# Fitting a nanobody to a prolyl isomerase

How do we grip a patch of aromatic side chains bordered by polar, charged loops? We have to cover the greasy surface without stranding the hydrogen-bonding groups around it. That is the problem posed by our target, a peptidyl-prolyl cis-trans isomerase from Actinomycetota.

Here is the target: MAASAGSTTTVDPNAPTTTAPAKPEVNIPATLPESLVITTLVEGTGEAAKVGDTISVHYVGVLSADGTEFDNSYDRGEPFSFVLGQGSVIEGWDQGLVGAQVGSRIQLDIPAELAYGAQQKGSVIGPNSPLTFVIDVMAITPA

And here is the starting nanobody: QVQLQESGGGLVQAGGSLRLSCAASGNILGYHTMGWYRQAPGKEREFVAAINYRGTPDYADSVKGRFTISRDNAKNTVYLQMNSLKPEDTAVYYCASLYMGYWGQGTQVTVSS

Here is the predicted structure of the unmutated complex.
């Protein structure tokens, strides 16, 4: 059962989503992902993100194996922005965020080959590690 | 767009020291974990060191106690101080964002015995 986020704040679907929602708890999948799994936890509104758009997100990333967190944007208080579909992020993000809308909260369960593959990333992410992210879409700027 | 440029590589005798610098052209250091990787000829690229936005370092076991990573956000620069260098440290050293897809061009470090 997902832990309560404790948030009673609802995002107004007609307001800009520039206010960061609270950092979510991440519920890792029961089995390690062998393919990309996209789960919409909160529906967004407006135009869907396309390849080439600049998307601004808050995120938290954990190991799918045990839930160990390796990175998040909520604690530093600033969203991360990138151009979708350009390889500036892991492939699981480039694939999984196409179609996302502002105000959505999306879980991505990402197999290692769509994450960092055989690369070690610091002391936490070992080779061939599947990853789970929860991502809040804060803004989309069309290409 | 973010670009990373390494400098400070060169030839050094075993036991010597070098300091590598990684200058960023965008505002990346304020919210990314930055790191150094290295690749020796015929080997896969391997993790060396990382530093998160708060300045907390992380090191591969092979370099602990010899290398120090640091950051200077005012100069938008990450540093790798390499002491007690060994011939097995010979490699091209790359600056990178640890979790994102930004990589530098690399700088050669050669440690002669």
């Amino acid at each position: 059962m997902a832990a309560s986020a404790g948030s009673t704040t609802t995002v107004d679907p007609n307001a800009p989503t520039t206010t960061a929602p609270a950092k979510p708890e991440v519920n890792i999948p029961a089995t390690l992902p062998e393919s990309l799994v996209i789960t919409t936890l909160v529906e967004g509104t407006g135009e869907a993100a396309k390849v080439g758009d600049t998307i601004s997100v808050h995120y938290v990333g954990v190991l799918s194996a045990d839930g160990t967190e390796f990175d998040n944007s909520y604690d530093r208080g600033e969203p991360f922005s990138f151009v979708l579909g350009q390889g500036s992020v892991i492939e699981g993000w480039d694939q999984g965020l196409v179609g996302a809308q502002v105000g959505s909260r999306i879980q991505l369960d990402i197999p290692a080959e769509l994450a960092y593959g055989a690369q070690q990333k610091g002391s936490v992410i070992g080779p061939n590690s599947p990853l789970t992210f929860v991502i809040d879409v804060m803004a989309i700027t069309p290409a | 767009q973010v670009q990373l440029q390494e400098s400070g590589g060169g030839l050094v005798q075993a036991g010597g020291s070098l300091r590598l610098s990684c200058a960023a052209s965008g505002n990346i250091l304020g919210y990314h974990t930055m790191g150094w990787y290295r690749q020796a000829p015929g080997k896969e690229r391997e993790f060396v060191a990382a530093i998160n936005y708060r300045g907390t370092p992380d090191y591969a076991d092979s370099v602990k106690g010899r290398f120090t990573i640091s950051r200077d956000n005012a100069k938008n620069t990450v540093y790798l101080q390499m002491n007690s260098l060994k011939p097995e440290d010979t490699a091209v050293y790359y600056c990178a964002s640890l979790y994102m897809g930004y990589w530098g061009q690399g700088t050669q470090v050669t440690v002669s015995s």

Every structure and binding verdict here is a prediction, untested by experiment. Numbering runs sequentially along each chain, without an antibody scheme. Mutations are always in the binder, and each variant is built on the best design so far, the incumbent.

## 1. Positions 31 and 32

We begin in CDR1 with Tyr31 to Asp and His32 to Ile. The tyrosine touches target Glu78 and makes a backbone hydrogen bond to Arg76; the histidine meets target Phe80.

The pair is predicted to reduce affinity, so we keep the starting design. No reliable pose emerges to tell us why.

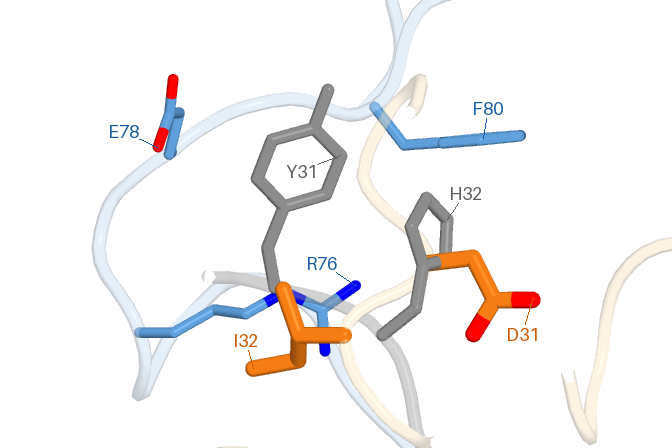
Tyr31 to Asp and His32 to Ile are laid onto the earlier pose, with old side chains gray, new ones orange, and target Arg76, Glu78 and Phe80 blue. In every panel, a dashed line is a polar contact in that particular model; the text counts only contacts that most of the models share.

## 2. Position 31

Now take Tyr31 to Asn alone, replacing the ring beside target Glu78.

This variant is predicted to bind about as well as the incumbent, which stays. Asparagine loses Glu78 but keeps the backbone bond to Arg76, suggesting that the Glu78 contact contributes little.

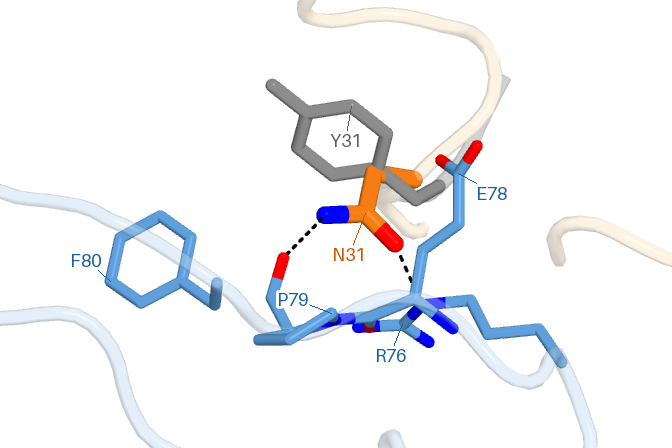
Tyr31 to Asn is shown with target Arg76, Glu78 and Phe80.

## 3. Positions 31, 99, 101 and 102

Tyr31 to Phe comes with Tyr99 to Trp, Gly101 to Ala and Tyr102 to Asp. In CDR3, Tyr99 lies against target Phe70, Asp71, Tyr116, Lys121 and Ile125, while binder residues 101 and 102 contact target Ser88.

These mutations are expected to loosen binding. The pose is uncertain; tryptophan may be too bulky, but we cannot separate four changes.

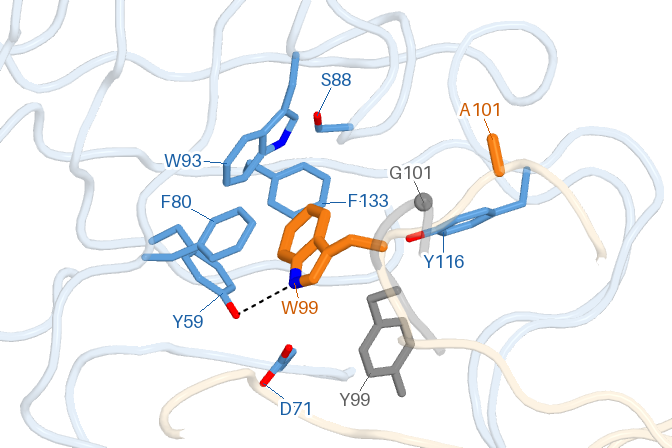
Tyr99 to Trp and Gly101 to Ala appear with target Asp71, Ser88 and Tyr116.

## 4. Position 100

Next is Met100 to Phe. The methionine rests on target Phe80 and Val89.

Computed affinity is far higher, and this variant becomes the incumbent. Phenylalanine keeps both partners and adds target Tyr59, although binder Tyr99 leaves target Lys121. A rigid ring probably fills this aromatic hollow better than a flexible thioether.

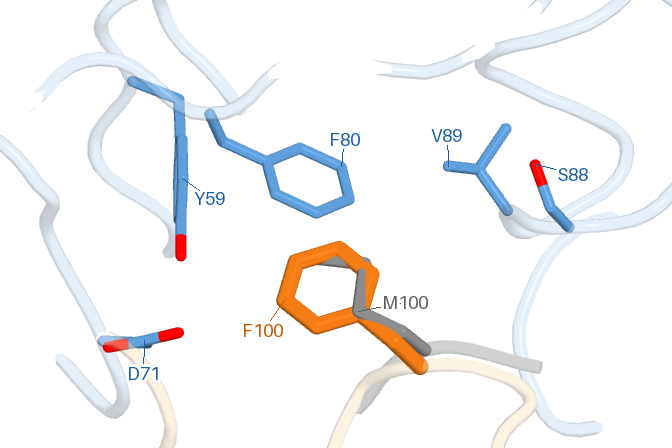
Met100 to Phe sits among target Tyr59, Phe80 and Val89.

## 5. Positions 53, 98, 99 and 101

Consider Tyr53 to Lys, Leu98 to Phe, Tyr99 to Phe and Gly101 to Arg. Tyr53 contacts target Asp75 and Arg76, and Leu98 holds target Lys121. Tyr99 now hydrogen-bonds to the target's Phe70 backbone, while Gly101 grazes Ser88.

Our calculations indicate that this set strongly disfavors complex formation. Without a trustworthy pose, we can only suspect the added positive charge, especially near Arg76.

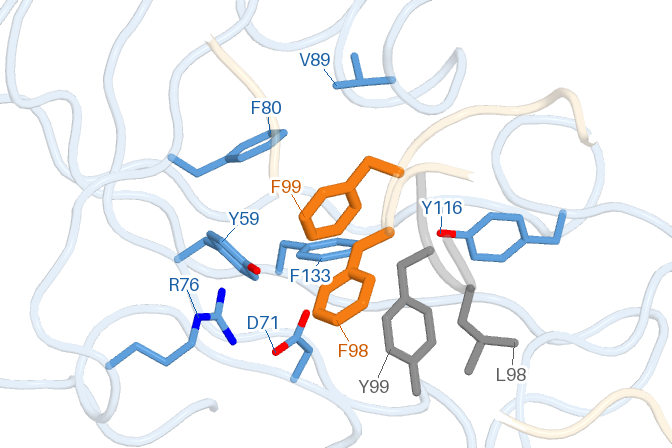
Tyr99 to Phe and Leu98 to Phe appear with target Asp71, Phe80 and Tyr116.

## 6. Positions 31, 53, 98 and 100

Here we have Tyr31 to Asn, Tyr53 to Trp, Leu98 to Met and Phe100 to His. Both tyrosines contact target Arg76, the leucine Lys121, and the phenylalanine Tyr59, Phe80 and Val89.

The modelled change sharply reduces affinity. The Arg76 and Lys121 contacts survive, but histidine reaches only Phe80. Its smaller, more polar ring is a plausible cause, though not an isolated one.

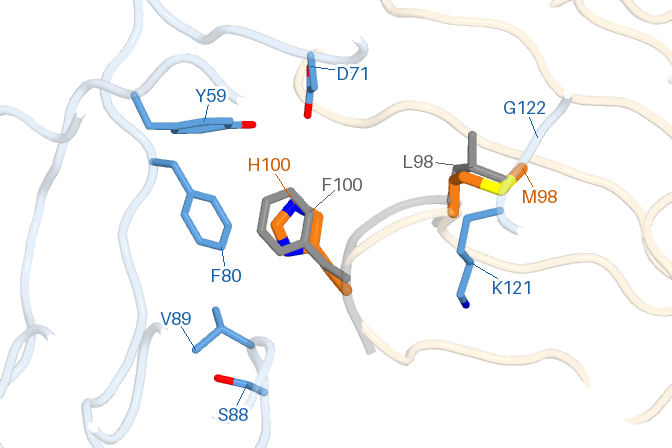
Phe100 to His and Leu98 to Met are shown with target Tyr59, Phe80 and Lys121.

## 7. Positions 31, 53, 99 and 101

Now combine Tyr31 to Phe, Tyr53 to Thr, Tyr99 to Phe and Gly101 to Asn. The tyrosines hydrogen-bond to target Arg76, Asp75 and Phe70, respectively; the glycine hardly reaches Ser88.

This variant is predicted to be the stronger binder, and all four mutations carry forward. Phe31 spreads over target Ser73, Arg76, Pro79 and Phe80, and Asn101 bonds to the target backbone at Gly87 and Ser88. These gains presumably outweigh the tyrosines' lost bonds.

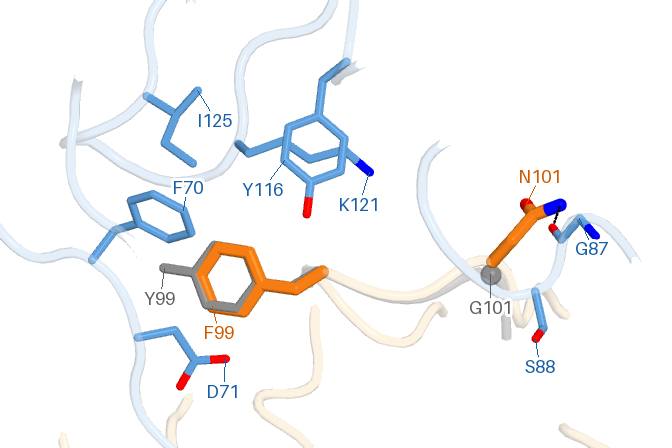
Tyr99 to Phe and Gly101 to Asn appear with target Phe70, Gly87 and Ser88.

## 8. Positions 31 and 101

Phe31 to Asp and Asn101 to Tyr replace the ring on target Pro79 and Phe80 and the amide at target Gly87.

We predict much looser binding. Tyr101 gains target Val89, Ile90 and Tyr116 but loses the Gly87 bond, and Asp31 makes only a backbone bond to Arg76. The framework also loses target Gln120. Apparently the added packing cannot compensate.

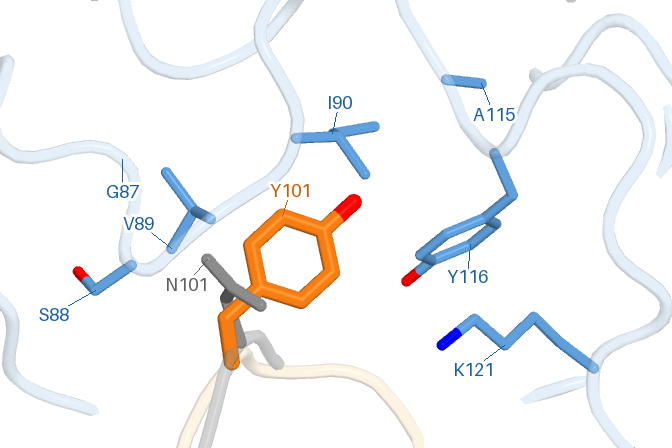
Asn101 to Tyr is shown with target Gly87, Ser88, Val89 and Ile90.

## 9. Positions 98 and 100

Leu98 to Gln and Phe100 to Met alter the residues on target Lys121 and in the aromatic hollow, where Phe100 now also touches target Trp93.

Predicted affinity is far below the incumbent's. No dependable pose results, so poorer hydrophobic packing remains a guess.

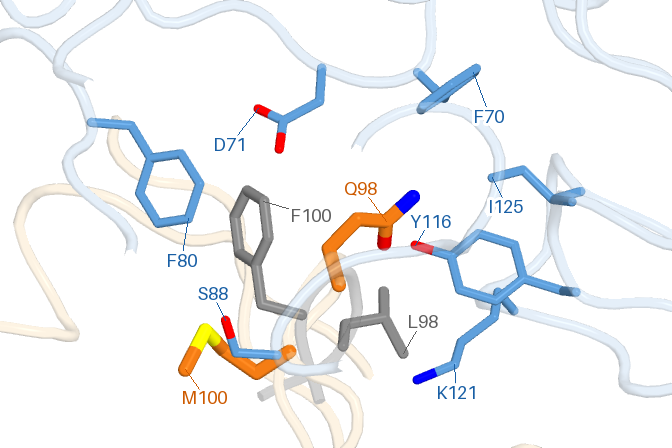
Phe100 to Met and Leu98 to Gln appear with target Phe80 and Lys121.

## 10. Position 58

In CDR2, we try Asp58 to Gln. The aspartate lies against target Gly122 and Ser123, hydrogen-bonding to the serine's backbone and side chain.

By our calculations, this strongly disfavors the complex. Glutamine keeps the bonds but loses that packing, and contacts elsewhere with target Gln120 and Trp93 disappear. The longer, neutral side chain may shift the whole binder.

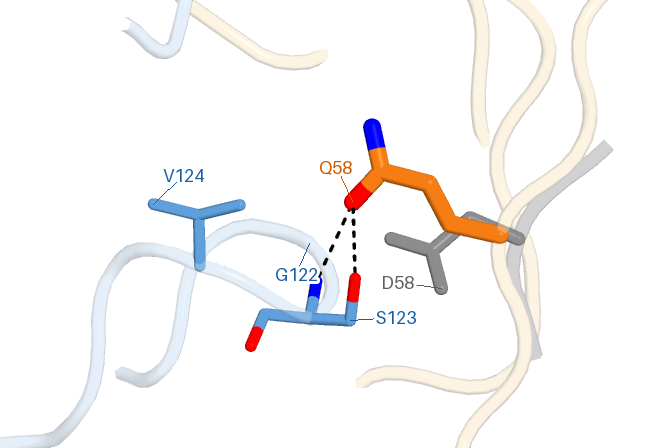
Asp58 to Gln lies beside target Gly122, Ser123 and Val124.

## 11. Positions 98 to 101

Leu98 to Trp, Phe99 to Tyr, Phe100 to Leu and Asn101 to Gly rewrite the stretch touching target Lys121, Phe70, Tyr59 and Gly87, respectively.

Together they are predicted to cut affinity severely. The binder cannot be placed reliably, so contacts offer no explanation.

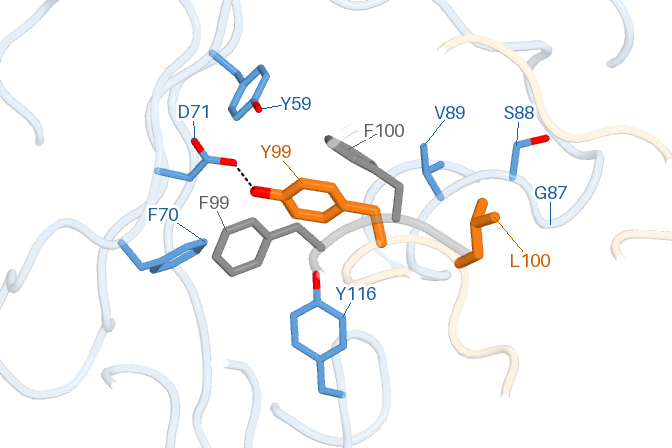
Phe99 to Tyr and Phe100 to Leu are shown with target Tyr59, Phe70 and Val89.

## 12. Positions 53 and 98

Next come Thr53 to Asp and Leu98 to Pro. Threonine touches target Arg76; leucine both packs against target Lys121 and bonds to it through the backbone.

This variant is expected to be a far weaker binder. We have no convincing pose, but proline lacks an amide hydrogen and restricts the backbone, which could disturb CDR3.

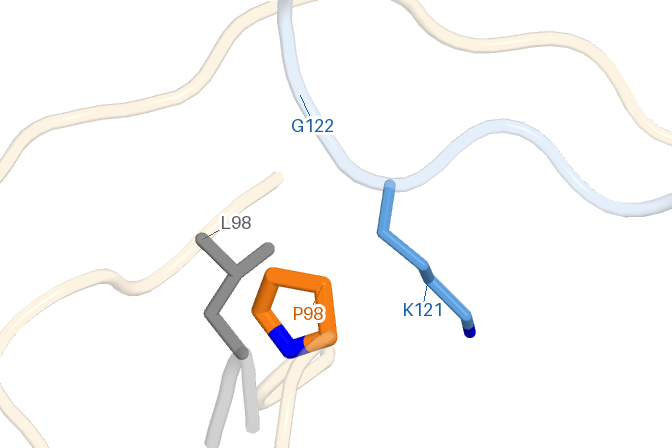
Leu98 to Pro appears with target Lys121 and Gly122.

## 13. Position 100

Phe100 to Met, alone this time, replaces the ring touching target Tyr59, Phe80, Val89 and Trp93.

The modelled binder holds much less tightly. Methionine touches Phe80, Ser88 and Val89 but misses Tyr59 and Trp93, supporting our reading that this hollow suits a phenyl ring.

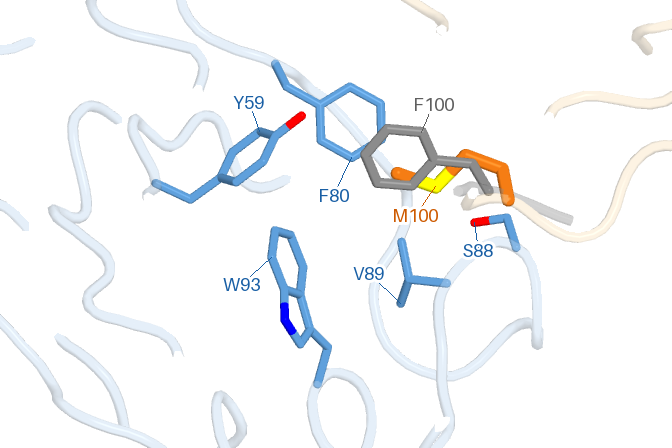
Phe100 to Met is shown with target Tyr59, Phe80, Val89 and Trp93.

## 14. Positions 53 and 99

Now take Thr53 to Tyr and Phe99 to Tyr. Threonine rests on target Arg76, and phenylalanine on Phe70, Asp71 and Ile125.

Computed affinity is higher, and both tyrosines join the incumbent. Those contacts persist, Tyr99 regains its bond to the Phe70 backbone, and binder Tyr102 reaches target Phe80. The Tyr99 hydroxyl plausibly helps, though Tyr53 may share the credit.

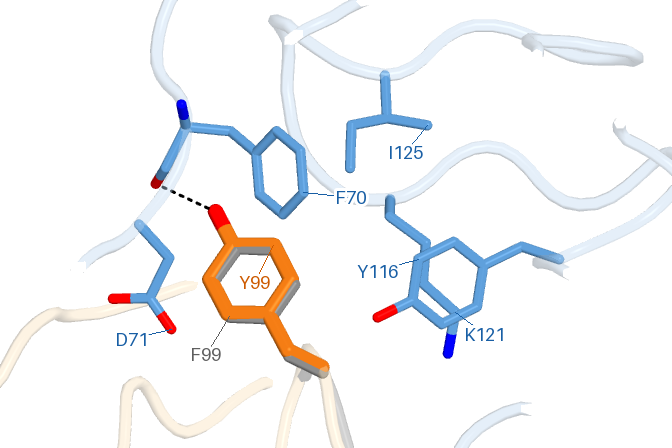
Phe99 to Tyr sits among target Phe70, Asp71 and Ile125.

## 15. Positions 31, 53, 99 and 102

Consider Phe31 to Ala, Tyr53 to Asn, Tyr99 to Phe and Tyr102 to Leu. The old rings cover target residues including Pro79, Arg76, Phe70 and Ser88, respectively.

Our calculations find complex formation strongly disfavored. Lost aromatic surface is a reasonable suspect, but there is no credible pose to check.

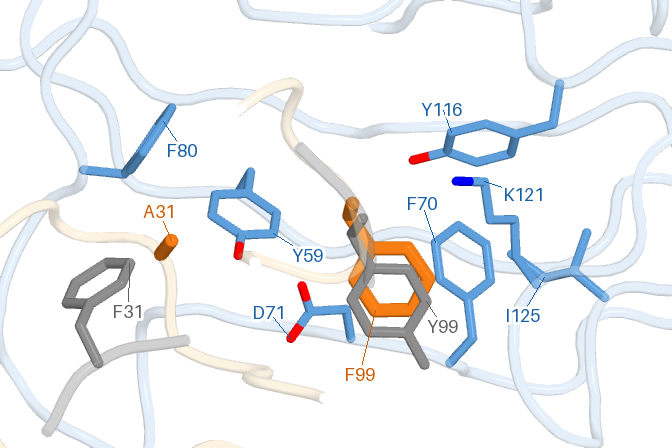
Tyr99 to Phe and Phe31 to Ala appear with target Phe70, Asp71 and Phe80.

## 16. Position 31

Phe31 to Trp enlarges a ring lying against target Arg76, Glu78, Pro79 and Phe80.

The change is predicted to be roughly affinity-neutral, and the incumbent stays. Tryptophan only brushes Arg76, while binder Tyr99 gains packing against target Tyr116. The contacts do not explain why so much loss costs so little.

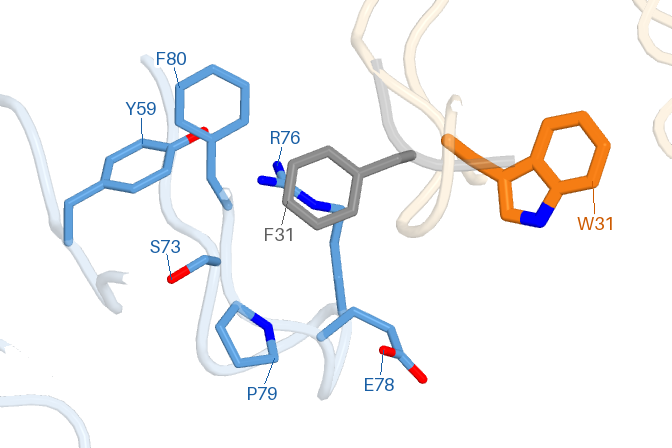
Phe31 to Trp is shown with target Arg76, Pro79 and Phe80.

## What the target asks for

Our best design is variant 14, predicted to bind far better than the start. Its net mutations are Tyr31 to Phe, Met100 to Phe and Gly101 to Asn.

Here is its sequence: QVQLQESGGGLVQAGGSLRLSCAASGNILGFHTMGWYRQAPGKEREFVAAINYRGTPDYADSVKGRFTISRDNAKNTVYLQMNSLKPEDTAVYYCASLYFNYWGQGTQVTVSS

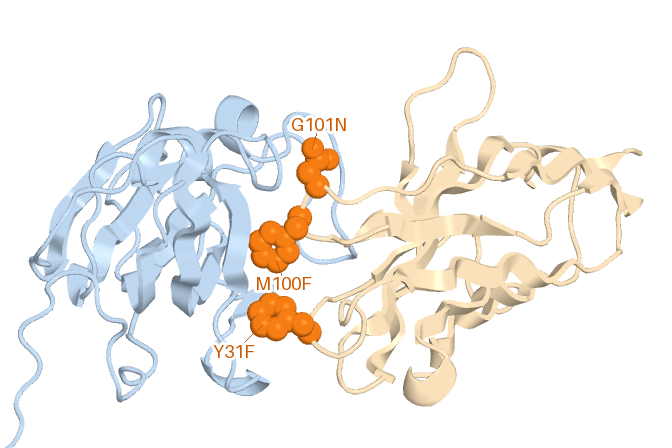
The final complex shows the target in pale blue, the binder in pale orange, and side chains changed from the start as orange spheres.

The predictions most clearly favor phenylalanine at binder position 100, against target Tyr59, Phe80, Val89 and Trp93, and a short aspartate at 58, bonded to target Ser123. Single mutations support both.

With less certainty, because these changes came in groups, they favor polar groups that meet the target's backbone: binder Tyr99 at Phe70 and binder Asn101 at Gly87. The favored design also sets Tyr53 on target Arg76, Leu98 on target Lys121 and Tyr102 on target Phe80 and Ser88. Position 31 seems more forgiving: phenylalanine packs broadly, yet tryptophan does about as well.

The predictions argue against methionine at 100 and glutamine at 58. More tentatively, they discourage aspartate at 31 and replacing Leu98, since every variant that does either is predicted to bind more weakly.